The surface this nanobody covers is a mostly helical patch on a small auxin up regulated protein from Petrosaviidae. Two helical stretches present hydrophobic side chains, with charged residues around the rim. Every structure and binding outcome here is computed rather than measured.

Target: MGSRRGPSCKFESSETPKGYVPVLVVAGERSERFMLRVELFKHPFIVALLQRAAEEFGFQQRGVIRLPCDVEEFRRALLELS

Starting nanobody: QVQLVEYGGGSVQAGGYLRLSCVASGSTSSINSMGWYRQAPGKERELVASILRSGGTLYADSVKGRFTISRDNAKNTVYLQMNSLKPEDTAVYYCAASVRSPRSDVYWGQGTQVTVSS

Predicted complex (target, then binder):
């Protein structure tokens, strides 16, 4: 690992643990950020939310994946999937 | 490991109905989510409906209000009731189950054909 770090390039990646993907769960004006293990993205429930997200929000090149789901329902589902 | 077998496919006229079933066997206590997917010729496989072990459900917008996913825990079976069928629903329907594990394995059935004629 050479000294390839530039003084201004260190910002977002330090907040995301390895093997996790940040998502923003959104319902109306409420939202909450979650960190999901990358393996969860193949579960039918998560696939359903990703499909819904593509139809509702479109695909964004930068930024956090948005999942259209009630926050408390998502929290409960996430505990069950883990 | 988990084995899944789909039943109930067939041919119906538009406006008709079908009920698919998916029977799970093997290490079924580890299943935490099941779903129905479908794939029409020349298209990518898409999620149709999902159900959590606790009973929470999600549907693709294209089937919401027409299809209902349900679960019979005693029989290790998941159903898809398909009402008001359209020619666009023609596809091979696959059952899938995800298990609680570090790798989050997903198991698939072999699929059942649904054909809706106008």
């Amino acid at each position: 690992m050479g000294s390839r770090r530039g003084p201004s390039c260190k910002f977002e990646s330090s907040e995301t643990p390895k093997g996790y993907v940040p998502v923003l769960v959104v319902a109306g004006e409420r939202s909450e950020r979650f960190m999901l293990r990358v393996e969860l993205f193949k579960h039918p429930f998560i696939v359903a939310l990703l499909q819904r997200a593509a139809e509702e929000f479109g695909f964004q090149q930068r930024g956090v994946i948005r999942l259209p789901c009630d926050v408390e329902e998502f929290r409960r589902a996430l505990l069950e999937l883990s | 490991q988990v084995q899944l077998v789909e039943y109930g496919g067939g041919s119906v006229q538009a406006g008709g109905y079908l009920r698919l079933s998916c029977v799970a066997s093997g290490s079924t206590s580890s299943i935490n989510s099941m779903g129905w997917y479908r794939q029409a010729p020349g298209k990518e496989r898409e999620l149709v409906a999902s159900i959590l072990r606790s009973g929470g459900t999600l549907y693709a917008d294209s089937v919401k209000g027409r299809f209902t996913i349900s679960r019979d825990n005693a029989k290790n079976t998941v159903y898809l009731q398909m009402n008001s069928l359209k020619p666009e629903d023609t596809a091979v329907y696959y059952c899938a189950a995800s298990v609680r594990s570090p790798r989050s394995d997903v198991y698939w059935g072999q699929g059942t054909q649904v054909t809706v004629s106008s």

Numbering is sequential along each chain, so it does not follow an antibody scheme. The binder's CDR1 and CDR3 loops lie around target H43, its CDR2 covers target F45 and E80, and framework residues Y37 and L47 rest against the helix carrying target V47. Mutations are always in the binder, and each candidate is built on and compared with the current lead, initially the starting design.

The first candidate is L52→F in CDR2, where leucine nestles among target F45, A77, E80 and L81. Carrying this mutation, the binder is predicted to bind far worse than the current lead. No reliable bound structure emerges. Phenylalanine keeps the hydrophobic character, so shape is the likely problem: a broad, rigid ring may not fit where a branched leucine does.

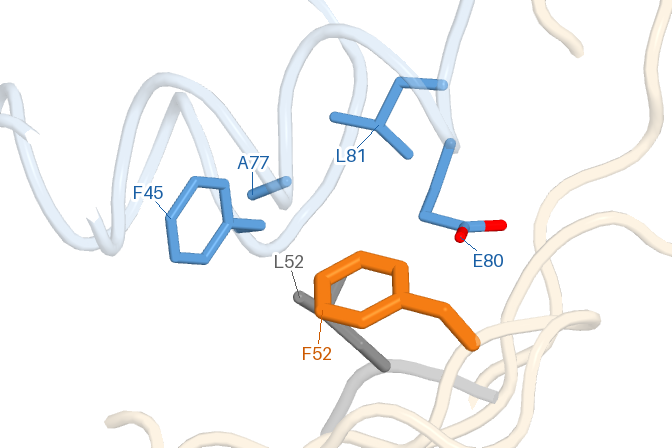
L52→F with target F45, A77, E80 and L81; in close-ups the old side chain is gray, the new one orange and the target's residues blue. Throughout, dashed lines are the polar contacts of just the one model drawn; the description keeps to bonds found in a majority of the models.

L58→P replaces another CDR2 leucine, which lies against target F45, A48 and L49. If this candidate is tested, it should come out far behind the current lead. The model cannot place it with confidence. Proline has less reach and no backbone NH, so it probably both gives up hydrophobic contact and disturbs the local backbone.

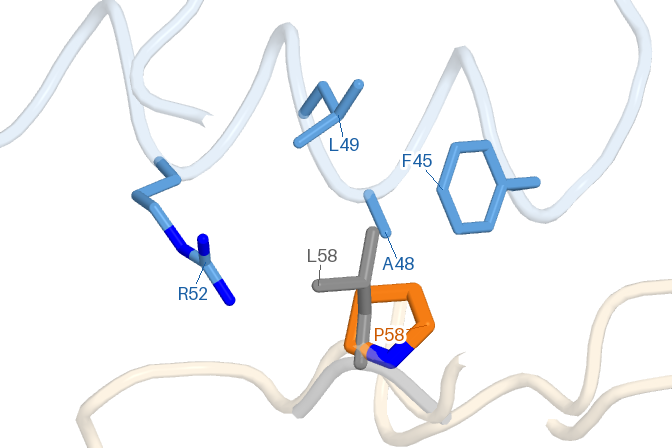
L58→P laid onto the earlier design's pose, with target F45, A48, L49 and R52.

In CDR3, S104 leans on target E39. If you make S104→G, predicted binding goes up, and this becomes the current lead. The glycine only grazes target E39, K42 and H43, but over in CDR1, S33 gains a hydrogen bond to the backbone of target F45. Losing a side chain may let the loop, and the binder with it, settle more comfortably.

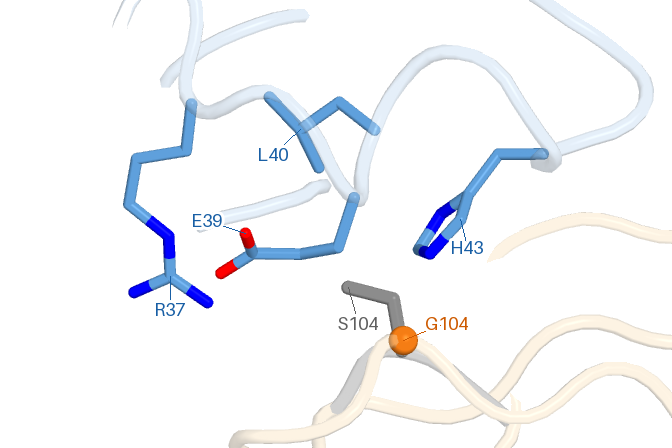
S104→G with target R37, E39, L40 and H43.

R103→T and V106→W come together in CDR3. Both original residues meet target K42, R103 through a backbone hydrogen bond and V106 by packing. Once the pair is introduced, the predicted interaction weakens sharply, and no dependable pose remains. Tryptophan may be too bulky, or the branched threonine may reshape the loop; this candidate cannot separate the two.

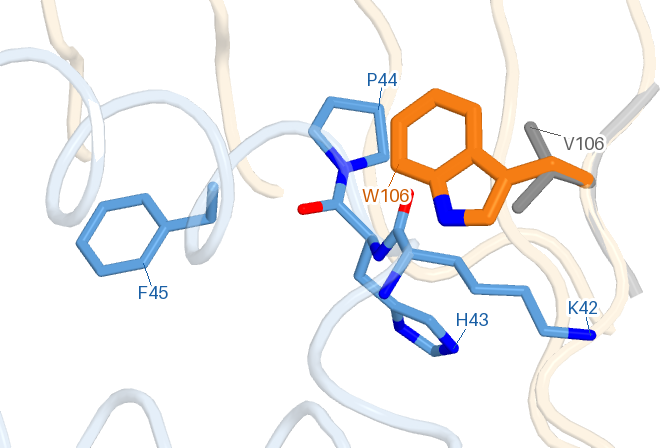
V106→W laid onto the earlier design's pose, with target K42, H43, P44 and F45.

Next the binder is altered by R100→P, at a CDR3 arginine that touches target S82 and hydrogen bonds to its backbone. Its modelled grip is thereby loosened. Proline only brushes target H43, L81 and S82. Binder N32, V99 and S101 gain hydrogen bonds, while S98 and R103 lose theirs to target H43 and K42. The loop seems to rearrange without making up for the long, hydrogen-bonding side chain it has lost.

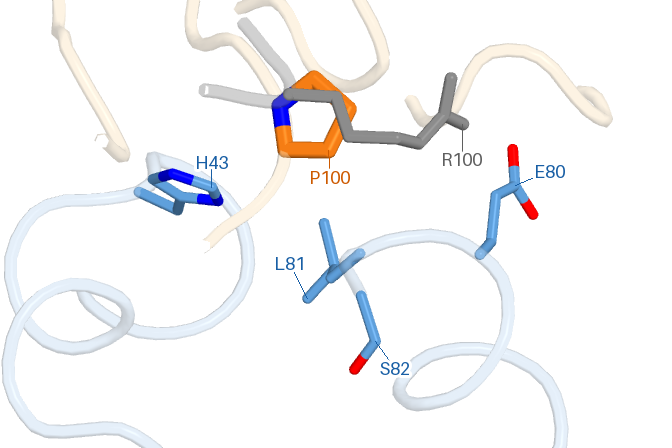
R100→P with target H43, E80, L81 and S82.

S50→V changes a CDR2 serine resting on target P44, and its partner V99→L changes a CDR3 valine that hardly reaches target H43. Against the target, this variant is predicted to perform worse than the current lead. V50 adds contact with target F45, while L99 stays peripheral. Elsewhere, N32 gains a hydrogen bond, but S33 and R100 lose theirs and L52 slips off target L81. Extra bulk at 50 may be nudging the binder out of position, though L99 could contribute.

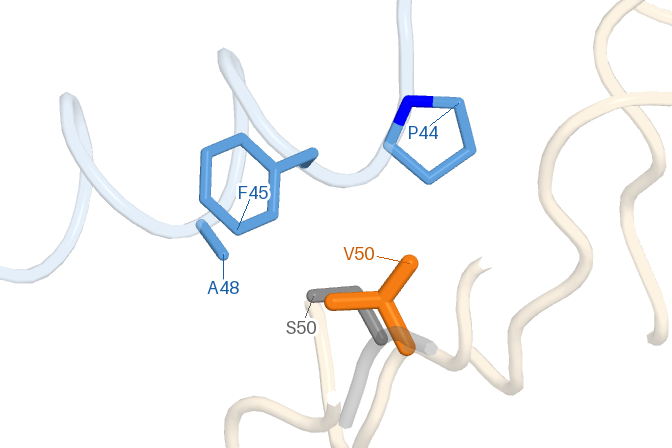
S50→V with target P44, F45 and A48.

S33→D is paired with G56→M. The CDR1 serine hydrogen bonds to the backbone of target F45, and the CDR2 glycine has no consistent target contact. Carrying both, the binder is predicted to bind better, and it takes over as the current lead. D33 keeps that bond, adds one to target H43, and packs against H43, P44, F45 and L81. M56 reaches target F45 and E73. Aspartate is a plausible partner for a histidine, and flexible methionine can drape over an aromatic ring, so either or both may help.

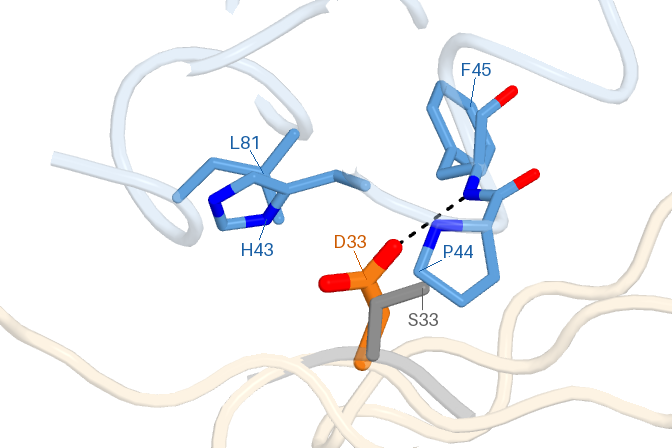
S33→D with target H43, P44, F45 and L81.

D33→S reverses one of those mutations, at the residue now bonded to target H43 and F45, while L58→N replaces the leucine on target F45, A48 and L49. If tested, this candidate should land behind the current lead. S33 retains only the bond to the F45 backbone. N58 touches target A48 and hydrogen bonds to target R52, but leaves F45 and L49. One polar bond at the rim apparently does not repay the combined losses in the middle.

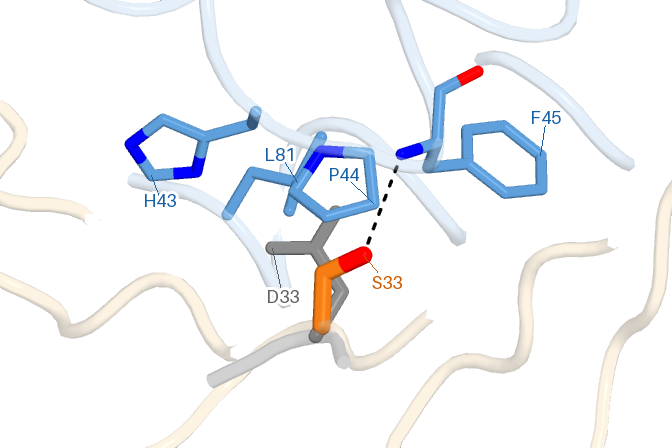
D33→S with target H43, P44, F45 and L81.

Another candidate combines D33→T, at that same aspartate, with S50→M, at the serine on target P44. If you make these two, predicted binding drops steeply. T33 barely meets target H43 and L81, and M50 spreads across P44 and F45. Despite a few new contacts elsewhere, binder N32 loses target L81 and Y37 loses P44. The likely picture is a displaced binder that also lacks the aspartate's hydrogen bonds.

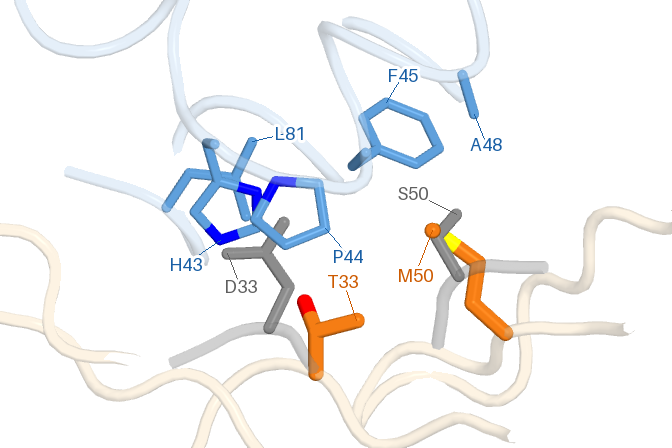
D33→T and S50→M with target H43, P44, F45, A48 and L81.

L58→V shortens the side chain lying on target F45, A48 and L49. Once it is introduced, the predicted interaction persists about unaltered, and the current lead keeps its leucine. Valine holds all three contacts and also touches target R52. This spot seems content with either branched aliphatic residue.

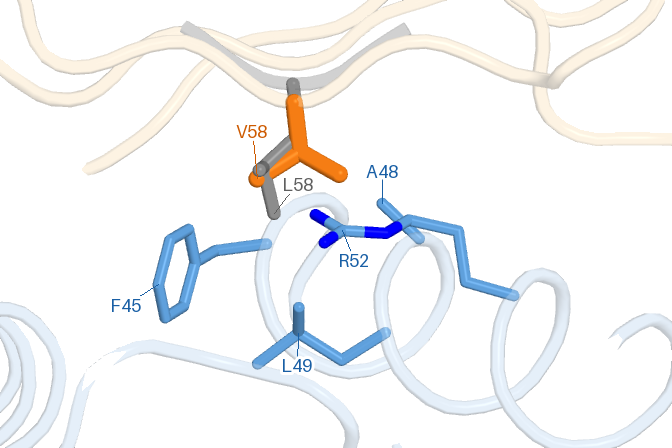
L58→V with target F45, A48, L49 and R52.

Now the binder is altered by N32→S and S98→G. In CDR1, N32 packs against target L81 and hydrogen bonds to its backbone; in CDR3, S98 does both with target H43. The modelled grip tightens, making this the current lead. Both hydrogen bonds disappear, with S32 still on L81 and G98 just skimming H43 and P44. However, the backbones of binder V99 and G104 now bond to H43, and V106 packs against it. Smaller side chains probably let CDR3 close around the histidine, although neither mutation is tested alone.

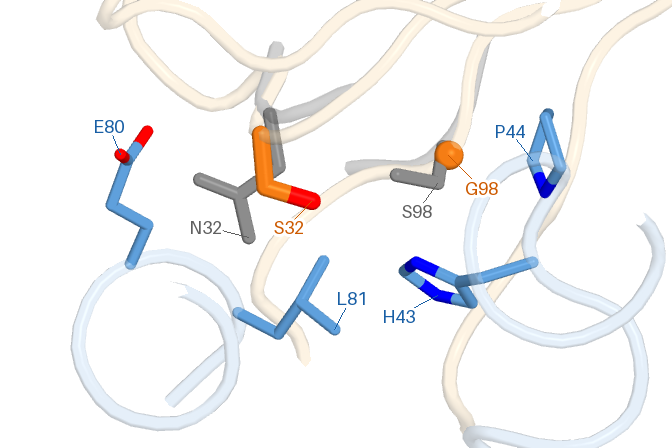
N32→S and S98→G with target H43, P44, E80 and L81.

S50→W and L58→F put aromatics in place of the serine on target P44 and the leucine on target F45, A48 and L49. Against the target, this variant is predicted to fare far worse than the current lead. It yields no trustworthy complex. Two large rings so close together probably overfill the space against the helix.

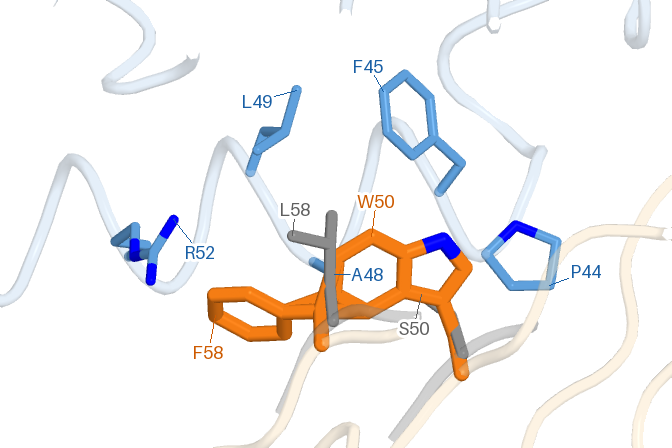
S50→W and L58→F with target P44, F45, A48, L49 and R52.

V99→N and S101→D change CDR3 residues whose backbones hydrogen bond to target H43 and R37, respectively. Carrying them, the binder is predicted to bind much like the current lead, so they are not kept. N99 preserves its bond, which needs no particular side chain. D101 forms no lasting contact, so no salt bridge to R37 appears. Binder R103 and G104 also lose backbone bonds, and the contacts do not explain why that costs so little.

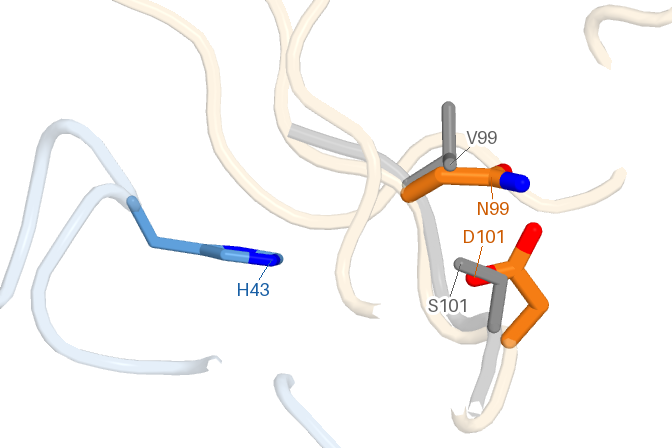
V99→N and S101→D with target H43.

D33→L and S50→H replace the aspartate bonded to target H43 and F45 and the serine beside target P44. If this pair is tested, it should trail the current lead by a wide margin. Its binding position is left uncertain. Leucine is close to aspartate in size but cannot make its side-chain hydrogen bonds, and histidine may crowd P44.

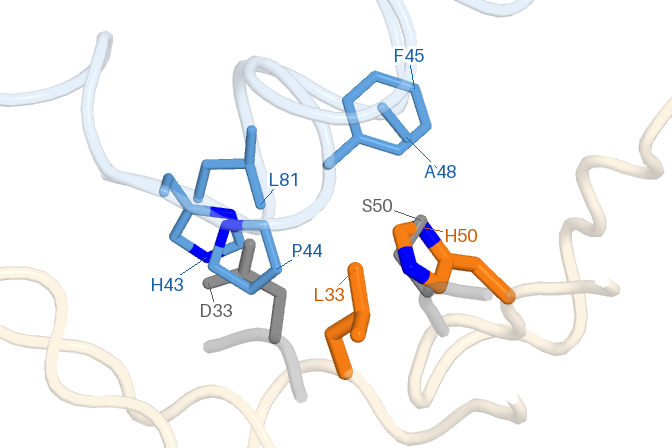
D33→L and S50→H with target H43, P44, F45, A48 and L81.

P102 in CDR3 meets target R37 through a backbone hydrogen bond. If you make P102→F, predicted binding stays roughly put, and the current lead stands. Phenylalanine keeps the bond and adds nothing, suggesting that its ring finds no target surface to use.

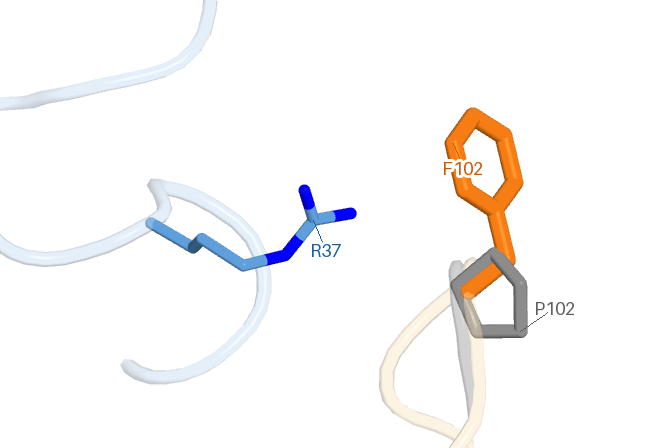
P102→F with target R37.

S32→T alters the serine on target L81, and S54→G alters a CDR2 serine that bonds to target E80 through both backbone and side chain. Once they are introduced, the predicted interaction is essentially unchanged, and neither is carried forward. T32 stays on L81 and adds a bond to target H43, while G54 keeps only the backbone bond. Binder R100 gains a bond to target S82, but R53 and G104 each lose one. The gains and losses may simply cancel.

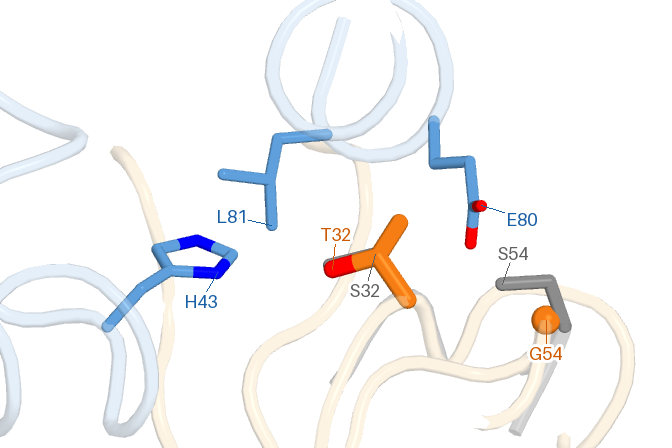
S32→T and S54→G with target H43, E80 and L81.

The binder is next altered by G35→V, at a CDR1 glycine only just touching target P44. Its modelled grip is loosened greatly. Valine does pack on P44, and a few contacts appear elsewhere, but framework Y37 loses target P44 and V47, and framework L47 loses V47 too. The new side chain probably acts as a wedge, lifting the framework off the helix.

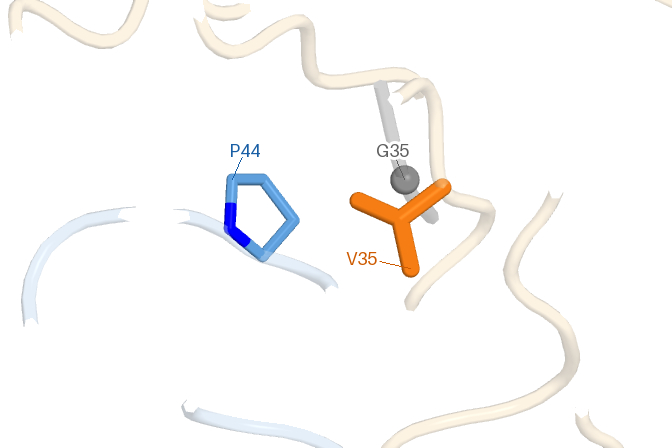
G35→V with target P44.

S50→N changes the serine on target P44, and R100→M changes an arginine that in the current lead bonds to the backbone of target E80 and lies along L81 and S82. Against the target, this variant is expected to perform far worse. N50 touches P44 and F45, M100 keeps only S82, and binder G104 and V106 lose their hold on target H43. Crowding at 50 and the missing arginine hydrogen bond are both plausible causes.

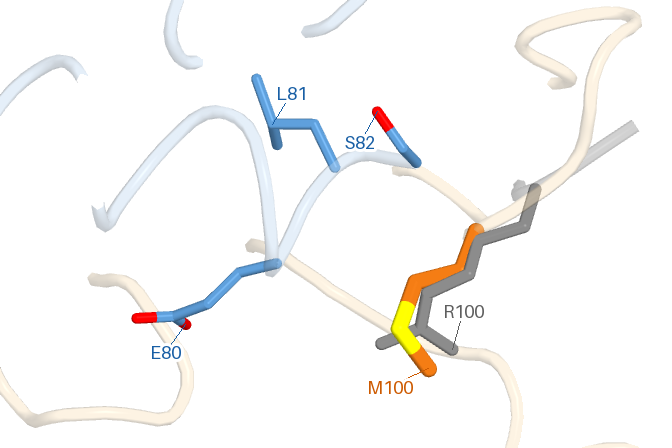
R100→M with target E80, L81 and S82.

The best design overall carries N32→S, S33→D, G56→M, S98→G and S104→G. It is predicted to bind far better than the starting nanobody, with a confidently modelled interface.

Final nanobody: QVQLVEYGGGSVQAGGYLRLSCVASGSTSSISDMGWYRQAPGKERELVASILRSGMTLYADSVKGRFTISRDNAKNTVYLQMNSLKPEDTAVYYCAAGVRSPRGDVYWGQGTQVTVSS

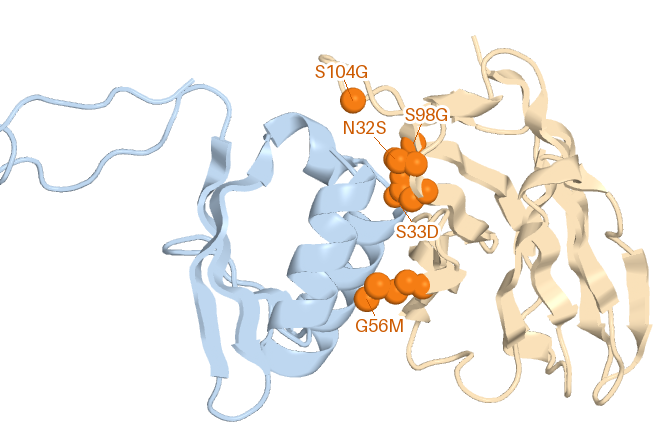
The whole final complex, with the target pale blue, the binder pale orange and side chains that differ from the start as orange spheres.

For this target, the predictions favor a close fit around its H43, P44 and F45. Cover F45 and its neighbors with moderately sized hydrophobic residues: leucine at binder position 52, and leucine or valine at 58. Aspartate at 33, bonding to target H43 and the F45 backbone, is favored together with methionine at 56. Glycine at 104, and glycine at 98 paired with serine at 32, seem to let the CDR3 backbone reach H43. Keep arginine at 100 for the target's E80 to S82 end, and keep framework Y37 and L47 seated on the helix. Binder positions 99, 101 and 102 look more forgiving, as do the modest changes at 32 and 54.

Above all, the predictions argue against added bulk over target P44. Keep glycine at binder position 35 and serine at 50, bearing in mind that every larger residue at 50 comes with a second mutation. They also disfavor phenylalanine at 52, proline at 58 or 100, and the pairing of threonine at 103 with tryptophan at 106. On this surface, a new contact appears worthwhile only when it leaves the surrounding packing in place.